The target is riboflavin kinase from an unclassified Candidatus Bathyarchaeota archaeon.

Target sequence (residues unprefixed): MFHYFGEGTLPETLVIKGKVFSGSGEGAKYVKLPWVKKQIAAKCGFTPYPGTLNVRLVEKNFVLKDLAKKVKAVEISSKEGFCRGVCFRAIFKDSTECVIVLPEITGYPDNIVEIVAPVNLREKFGLKDGETVEVKIVLE

Starting antibody Fv (heavy chain H: and light chain L:, each numbered sequentially): VH: EVQLVESGGGLVQPGGSLRLSCSASGFTDDDDDLHWVRQVPGKGLVWISFTDYSGSNIAYADSVRGRFIISRDNAKNTLYLEMNNLRGEDTAVYYCAREEGALKDWGQGTLVTVSS VL: DIQLTQSPDSLAVSLGERATINCKSSQSLFSLWLGAYLLNWYQQRPGQPPRLLIHWASNRASGVPDRFSGSGFGTDFTLTITSLQAEDVAIYYCQQEKGRRYTFGQGTKLEIK

Here is the predicted structure of the unmutated complex.
């Protein structure tokens, strides 16, 4: 559900909800690639913590891939032999600026988001697997 | 240039303990996973353990779980391996390795000999 | 743990010729997220620590001569060395990072015939 702010408005946000789970660790490997880390720092404005928070969405009608048609996604250019990604700017638990990273690869699940932040989100917020969290995507 | 230098190896009796150190020098990024890999002389490489930069994401090979403790001190750029209840099969050269993509940077190794 | 089996255990190849080393994994090493097989190759010359050759099946590491190449699909991976040089005498290891606990193959000794 999109959120609209009144006249003279701040940027619109989209709130999504999901459950924390333990992923394969492969998103963390992506974020650690030197050209990915540098592009996140330059384009998203923070040095990423070398890991991702994995969240399985509870919203059945939300498709993350379709979001790129509605917002300015930040493209992470590939190096030869590696995948590309896109980033969506977001705010985690109303306090921490972050990005959602989505690989440009056929077959990636539609209901999983991987969150990259300047800090370890599990440690900062004491998150456990199965816990429901909210992420606010910045629609610009 | 990145350099990794292991120390603390030596001769120890079975059941004994040693602590290995690996000093990193040169430039080190905040996101490096650090690993211990060992090699029995004349045999193949065996992965032992890693820790991420934060020290909170750690894994061990089954052969050392419960006996070895990996840790790091980022202020000193030093990786540690505390080895307890040592056995003859722990005799090996112990390498420190830095993951950048794959295990890209390696030390020269330190020999641990477990013998009565 | 994911098991890696190399073949042959050793081989002897004439200078300038081609060497082929195989690595078989007990399960697929493909990462859907990364679009790559998470299998690496290392060279260990006598008395030296290992040296990274190939990252994720086919990507040559910086400073590695182009006579070294890697390929693979599913569970079957190959390291190829063309135009063999004297300095290529070493033991070669494959290593997987698909699992949380990394594993190495048993090694393949390469000698000059």
């Amino acid at each position: 559900m999109f959120h609209y702010f009144g006249e003279g408005t701040l940027p619109e946000t989209l709130v999504i909800k999901g459950k924390v789970f333990s992923g394969s660790g492969e998103g963390a490997k992506y974020v650690k690639l030197p050209w990915v880390k540098k592009q996140i720092a330059a384009k998203c404005g923070f040095t990423p913590y070398p890991g991702t928070l994995n969240v399985r969405l509870v919203e059945k009608n939300f498709v993350l891939k379709d979001l790129a048609k509605k917002v300015k996604a930040v493209e992470i250019s590939s190096k030869e032999g590696f995948c590309r990604g896109v980033c969506f700017r977001a705010i985690f638990k109303d306090s921490t600026e972050c990005v959602i990273v989505l690989p440009e690869i056929t077959g990636y699940p539609d209901n999983i988001v991987e969150i990259v932040a300047p800090v370890n989100l599990r440690e900062k917020f004491g998150l456990k697997d199965g816990e429901t969290v909210e992420v606010k995507i910045v629609l610009e | 240039e990145v350099q990794l230098v292991e120390s603390g190896g030596g001769l120890v009796q079975p059941g004994g303990s040693l602590r290995l150190s690996c000093s990193a020098s040169g430039f080190t990024d905040d996101d490096d996973d650090l690993h211990w890999v060992r090699q029995v002389p004349g045999k193949g490489l065996v992965w032992i353990s890693f820790t991420d930069y934060s020290g909170s994401n750690i894994a061990y090979a089954d052969s050392v779980r419960g006996r070895f403790i990996i840790s790091r001190d980022n202020a000193k750029n030093t990786l540690y391996l505390e080895m307890n209840n040592l056995r003859g099969e722990d005799t090996a050269v112990y390498y420190c390795a830095r993951e950048e993509g794959a295990l890209k940077d390696w030390g020269q190794g330190t020999l641990v000999t477990v013998s009565s | 743990d994911i098991q890696l089996t190399q073949s042959p255990d050793s081989l002897a190849v004439s200078l300038g010729e081609r060497a082929t080393i195989n690595c078989k994994s007990s399960q697929s090493l493909f990462s859907l997220w990364l679009g790559a097989y998470l299998l690496n190759w290392y060279q260990q010359r006598p008395g030296q620590p290992p040296r990274l050759l190939i990252h994720w099946a086919s990507n040559r590491a910086s400073g590695v001569p182009d006579r070294f190449s890697g390929s693979g699909f599913g569970t079957d991976f190959t390291l190829t060395i063309t135009s063999l040089q004297a300095e290529d005498v070493a033991i070669y290891y494959c290593q997987q990072e698909k699992g949380r606990r990394y594993t190495f193959g048993q090694g393949t000794k390469l000698e000059i015939k």

Every structure and every effect on binding described here is a computed prediction, not a measurement.

## Mutant 1: L:L38P

L:L38, in CDR-L1, rests against target K29. If the binder takes on proline here, its engagement with the target is predicted to be severely impaired.

The mutant cannot be placed on the target reliably. Proline removes a backbone NH and restricts the chain, so it may distort the loop. The starting design remains the parent.

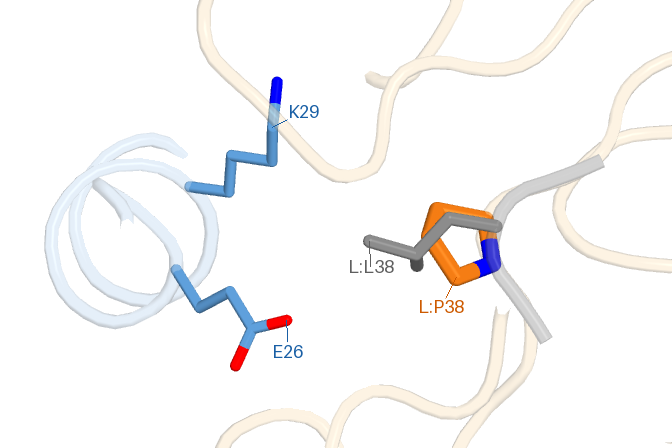
L:L38P beside E26 and K29, with the old side chain gray, the new one orange and target residues blue. Throughout, dashed lines are the polar contacts of just the one model drawn; the discussion ignores those that don't recur across predictions.

## Mutant 2: H:D30S

H:D30, in CDR-H1, makes no consistent contact with the target. I'd call serine here neutral for predicted binding.

The serine finds no steady partner either, which probably explains why the charge is dispensable. Elsewhere L:E97 gains packing against K29, but the replacement is not kept.

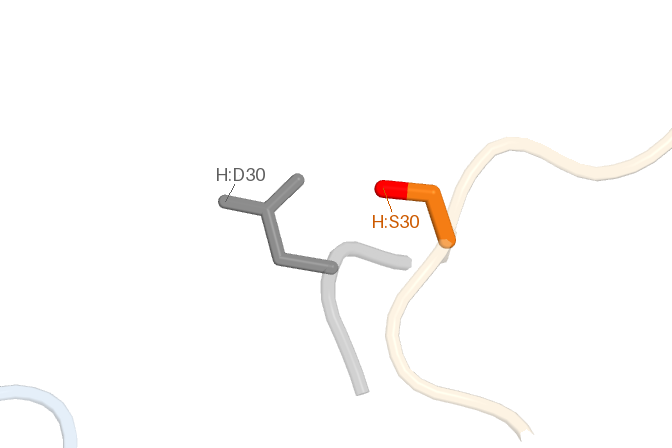
H:D30S, with no target residue near enough to draw.

## Mutant 3: L:W33Y

L:W33, in CDR-L1, nestles among target E26, G27, Y30, V101, P103, Y108 and E114, hydrogen bonding to the last two. With tyrosine, the binder is a predicted hit comparable to the parent.

Tyrosine keeps most of the packing, loses Y30 and trades those hydrogen bonds for one to the V101 backbone. Either aromatic ring apparently suits this pocket. Tryptophan stays.

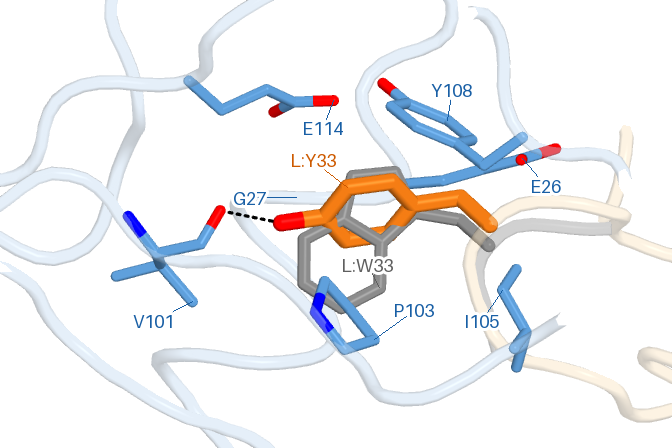
L:W33Y among target E26, G27, V101, P103, Y108 and E114.

## Mutant 4: L:L34W

L:L34, in CDR-L1, lies against the target's helical residues E26, K29 and Y30. If it becomes tryptophan, engagement is expected to fall sharply.

No dependable complex emerges. The indole may be too bulky to fit against the helix, and leucine is retained.

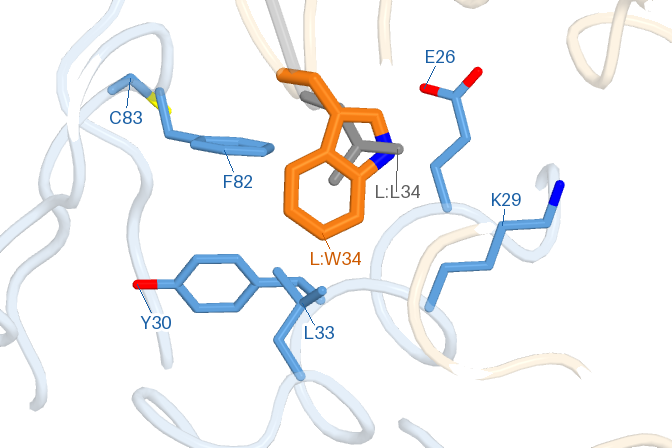
L:L34W near target E26, K29, Y30, L33 and F82.

## Mutant 5: L:G35S

L:G35, in CDR-L1, only grazes target I105. I'd call serine here a winner for predicted binding.

Serine lightly touches the target loop at G81, F82 and C83. A small polar side chain plausibly reaches this loop without crowding it. This mutant becomes the parent.

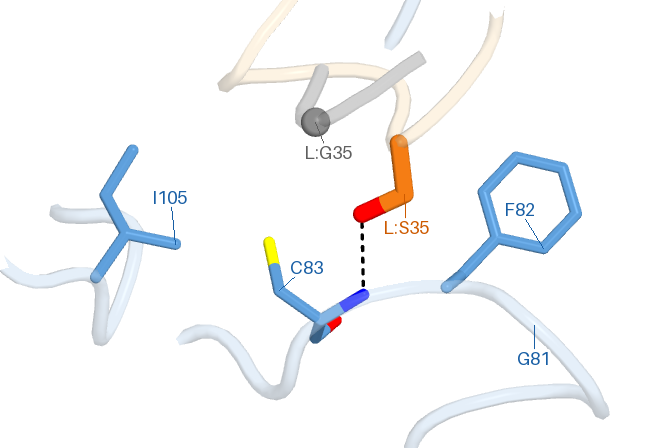
L:G35S beside target G81, F82, C83 and I105.

## Mutant 6: H:S56T

In the current parent, H:S56 of CDR-H2 hydrogen bonds to target N120. The binder with threonine is modelled as a comparable hit.

Threonine gives up that bond and brushes R122, while H:D31 gains a backbone hydrogen bond with K32. These changes may offset each other, and the parent stands.

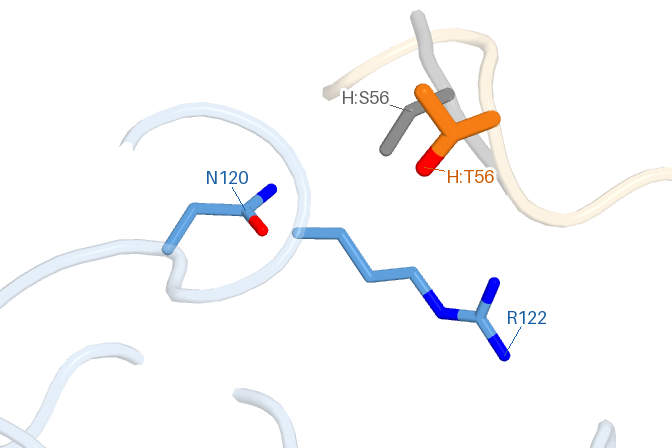
H:S56T near target N120 and R122.

## Mutant 7: L:E97D and L:R100F

In CDR-L3, L:E97 packs against target K29 and forms a salt bridge with it, while L:R100 skims S22, G23 and S24. If the binder takes on both replacements, its predicted engagement is greatly impaired.

The shorter aspartate scarcely reaches K29, and phenylalanine has no lasting contact. The lost salt bridge is a plausible cause, but neither replacement is tested alone. Both are discarded.

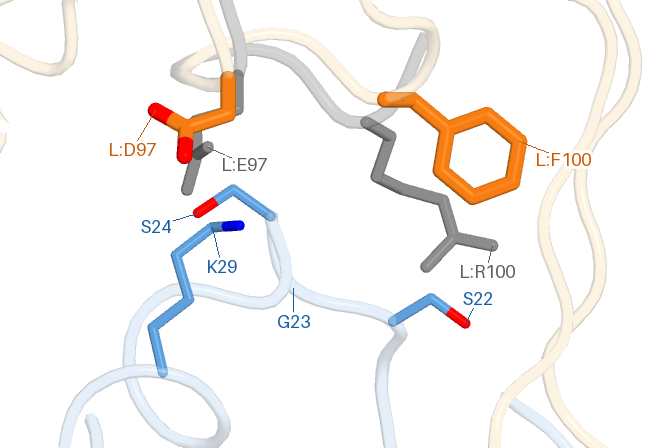
L:E97D and L:R100F with target S22, G23, S24 and K29.

## Mutant 8: L:L34A

L:L34 now leans on target K29 and Y30. I'd call alanine here a loser for predicted binding, by a wide margin.

As with tryptophan, the bound arrangement is uncertain. Since both a larger and a smaller side chain fare badly, the site probably needs a hydrophobic group of about leucine's size and shape. Leucine stays.

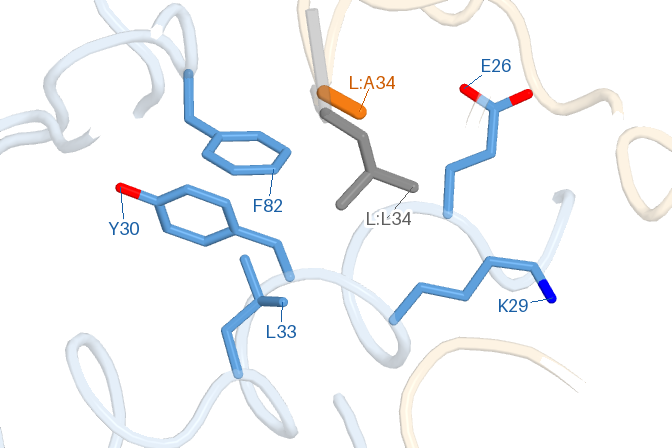
L:L34A near target E26, K29, Y30, L33 and F82.

## Mutant 9: L:L32G

L:L32, in CDR-L1, packs against target I105. With glycine, the binder is predicted to be a stronger hit than the parent.

Glycine makes only glancing contact with E26, C83 and I105. However, L:W33 now reaches I105, though it loses its hydrogen bond to E114, and L:S35 bonds to the G81 backbone. Removing the side chain may let the loop settle into a better fit. This is the new parent.

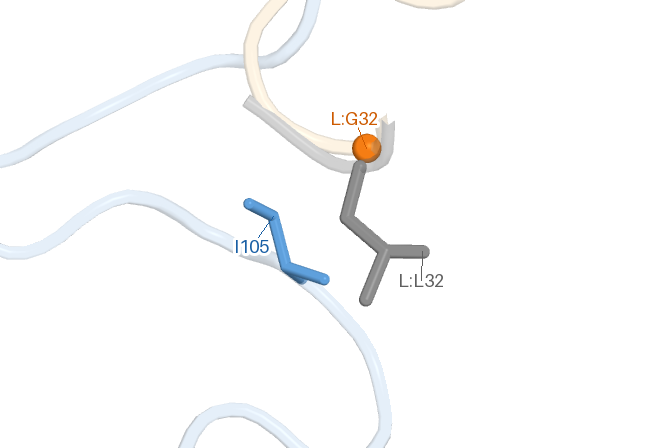
L:L32G beside target I105.

## Mutant 10: L:W33R

L:W33 fills its pocket, which now includes target I105. If arginine takes its place, engagement is expected to weaken.

Arginine forms a salt bridge with E114 but packs only against Y30 and P103. L:S31 and L:K98 also lose packing with E26, as does L:W56 with F82. Given that tyrosine is tolerated, a broad aromatic surface seems to matter more than charge pairing. The parent is unchanged.

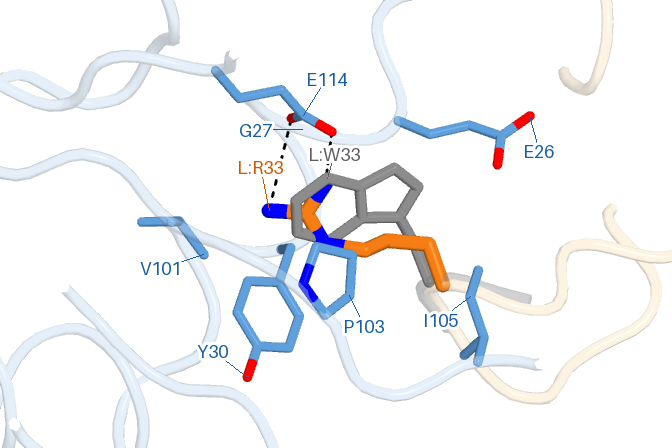
L:W33R among target E26, Y30, V101, P103, I105 and E114.

## Mutant 11: L:G32D

L:G32 sits at the edge of contact with target E26, C83 and I105. I'd call aspartate here a loser for predicted binding.

Aspartate rests on I105, as leucine does, and L:W56 gains packing with target L33. Added contacts are evidently no guarantee of improvement. Both side chains trail glycine, suggesting that the loop needs room or backbone freedom here, so glycine stays.

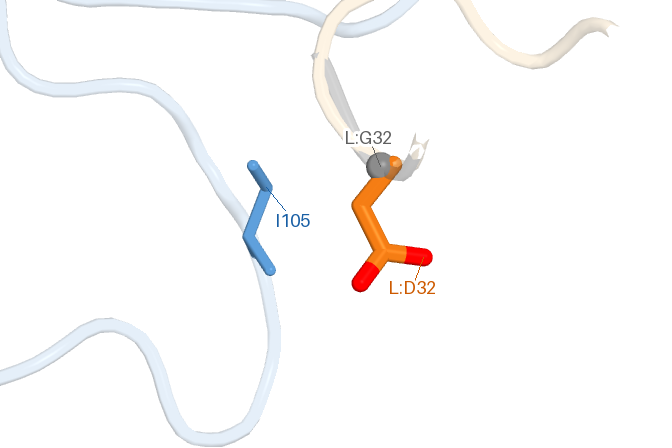
L:G32D beside target I105.

## Mutant 12: H:S56G and H:N57S

In CDR-H2, H:S56 hydrogen bonds to target N120, while H:N57 has no regular partner. The binder with both replacements is computed to be a stronger hit than the parent.

Glycine lightly contacts N120, R122 and E123, serine just reaches N120, and H:D52 gains a hydrogen bond to N120. Smaller residues may let the loop reposition, though their separate contributions are unknown. Both are carried forward.

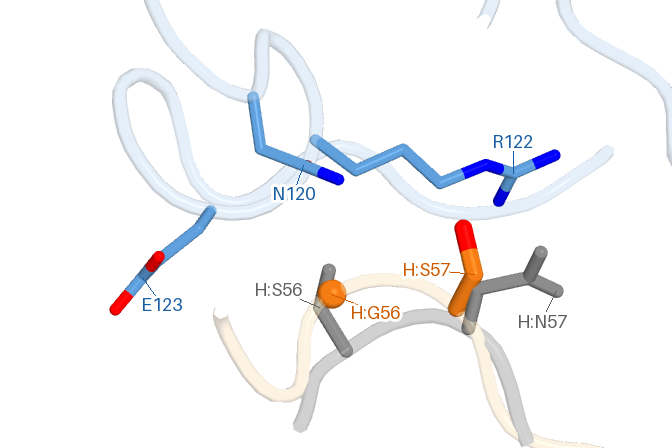
H:S56G and H:N57S near target N120, R122 and E123.

## Mutant 13: H:D32N

H:D32, in CDR-H1, has no persistent target contact. If the binder takes on asparagine, its engagement is predicted to be preserved.

Asparagine is similarly unengaged, so this charge probably contributes little. The parent keeps aspartate.

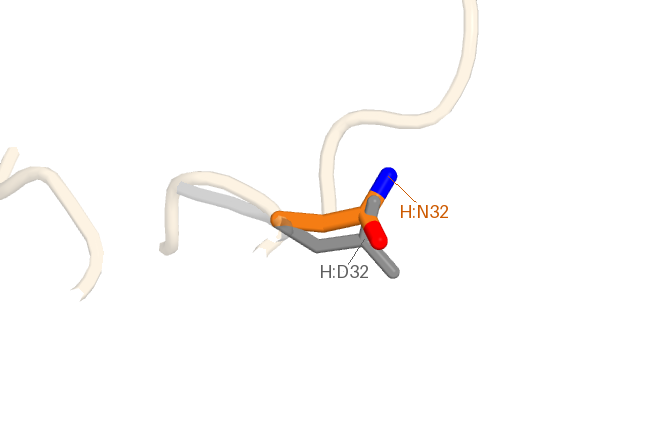
H:D32N, with no target residue close enough to show.

## Mutant 14: H:Y53I and L:G99S

H:Y53, in CDR-H2, grazes target Y49, and L:G99, in CDR-L3, grazes S24. I'd call this pair neutral for predicted binding.

Isoleucine packs against Y49, serine still only brushes S24, and L:R100 shifts its packing from S22 to G23. These look like minor rearrangements, although opposing effects could cancel. Neither replacement is kept.

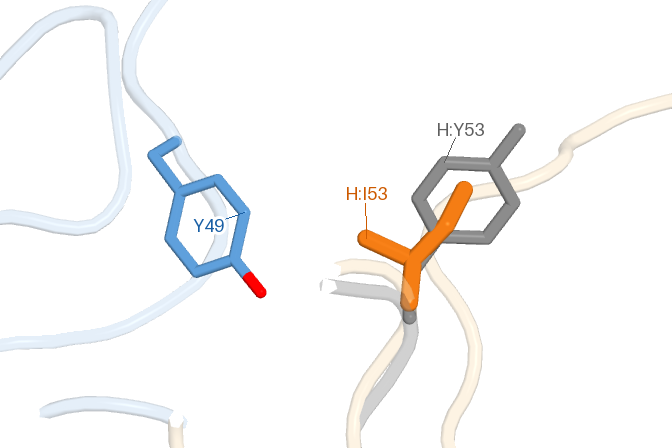
H:Y53I beside target Y49.

## What the target wants

The best design carries L:L32G, L:G35S, H:S56G and H:N57S. Its interface is confidently modelled, and its predicted binding is far better than that of the starting design.

Final sequence: VH: EVQLVESGGGLVQPGGSLRLSCSASGFTDDDDDLHWVRQVPGKGLVWISFTDYSGGSIAYADSVRGRFIISRDNAKNTLYLEMNNLRGEDTAVYYCAREEGALKDWGQGTLVTVSS VL: DIQLTQSPDSLAVSLGERATINCKSSQSLFSGWLSAYLLNWYQQRPGQPPRLLIHWASNRASGVPDRFSGSGFGTDFTLTITSLQAEDVAIYYCQQEKGRRYTFGQGTKLEIK

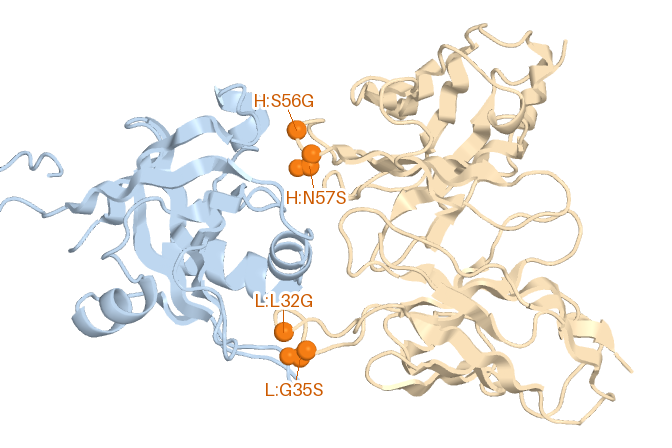
The final complex, with the target pale blue, the binder pale orange and the side chains that differ from the start as orange spheres.

The predictions favor a CDR-L1 with an aromatic ring at L:33, tryptophan or tyrosine, in the pocket around target P103 and Y108, and leucine at L:34 against K29 and Y30. Flanking these, they favor glycine at L:32 and serine at L:35, within hydrogen bonding reach of the G81 backbone.

Complementary charges surround this core in the model. L:E97 and H:E99 pair with target K29, L:K98 with E26, H:D31 with K37 and H:D33 with K32, though no mutant tests these individually. L:W56 covers F82. In CDR-H2, polar H:D52 and H:S54 hydrogen bond to Y49 and N120, and the small residues H:G56 and H:S57 are favored as a pair.

The predictions argue against proline at L:38, a much larger or smaller residue at L:34, arginine at L:33, leucine or aspartate at L:32, and the combination of L:E97D with L:R100F.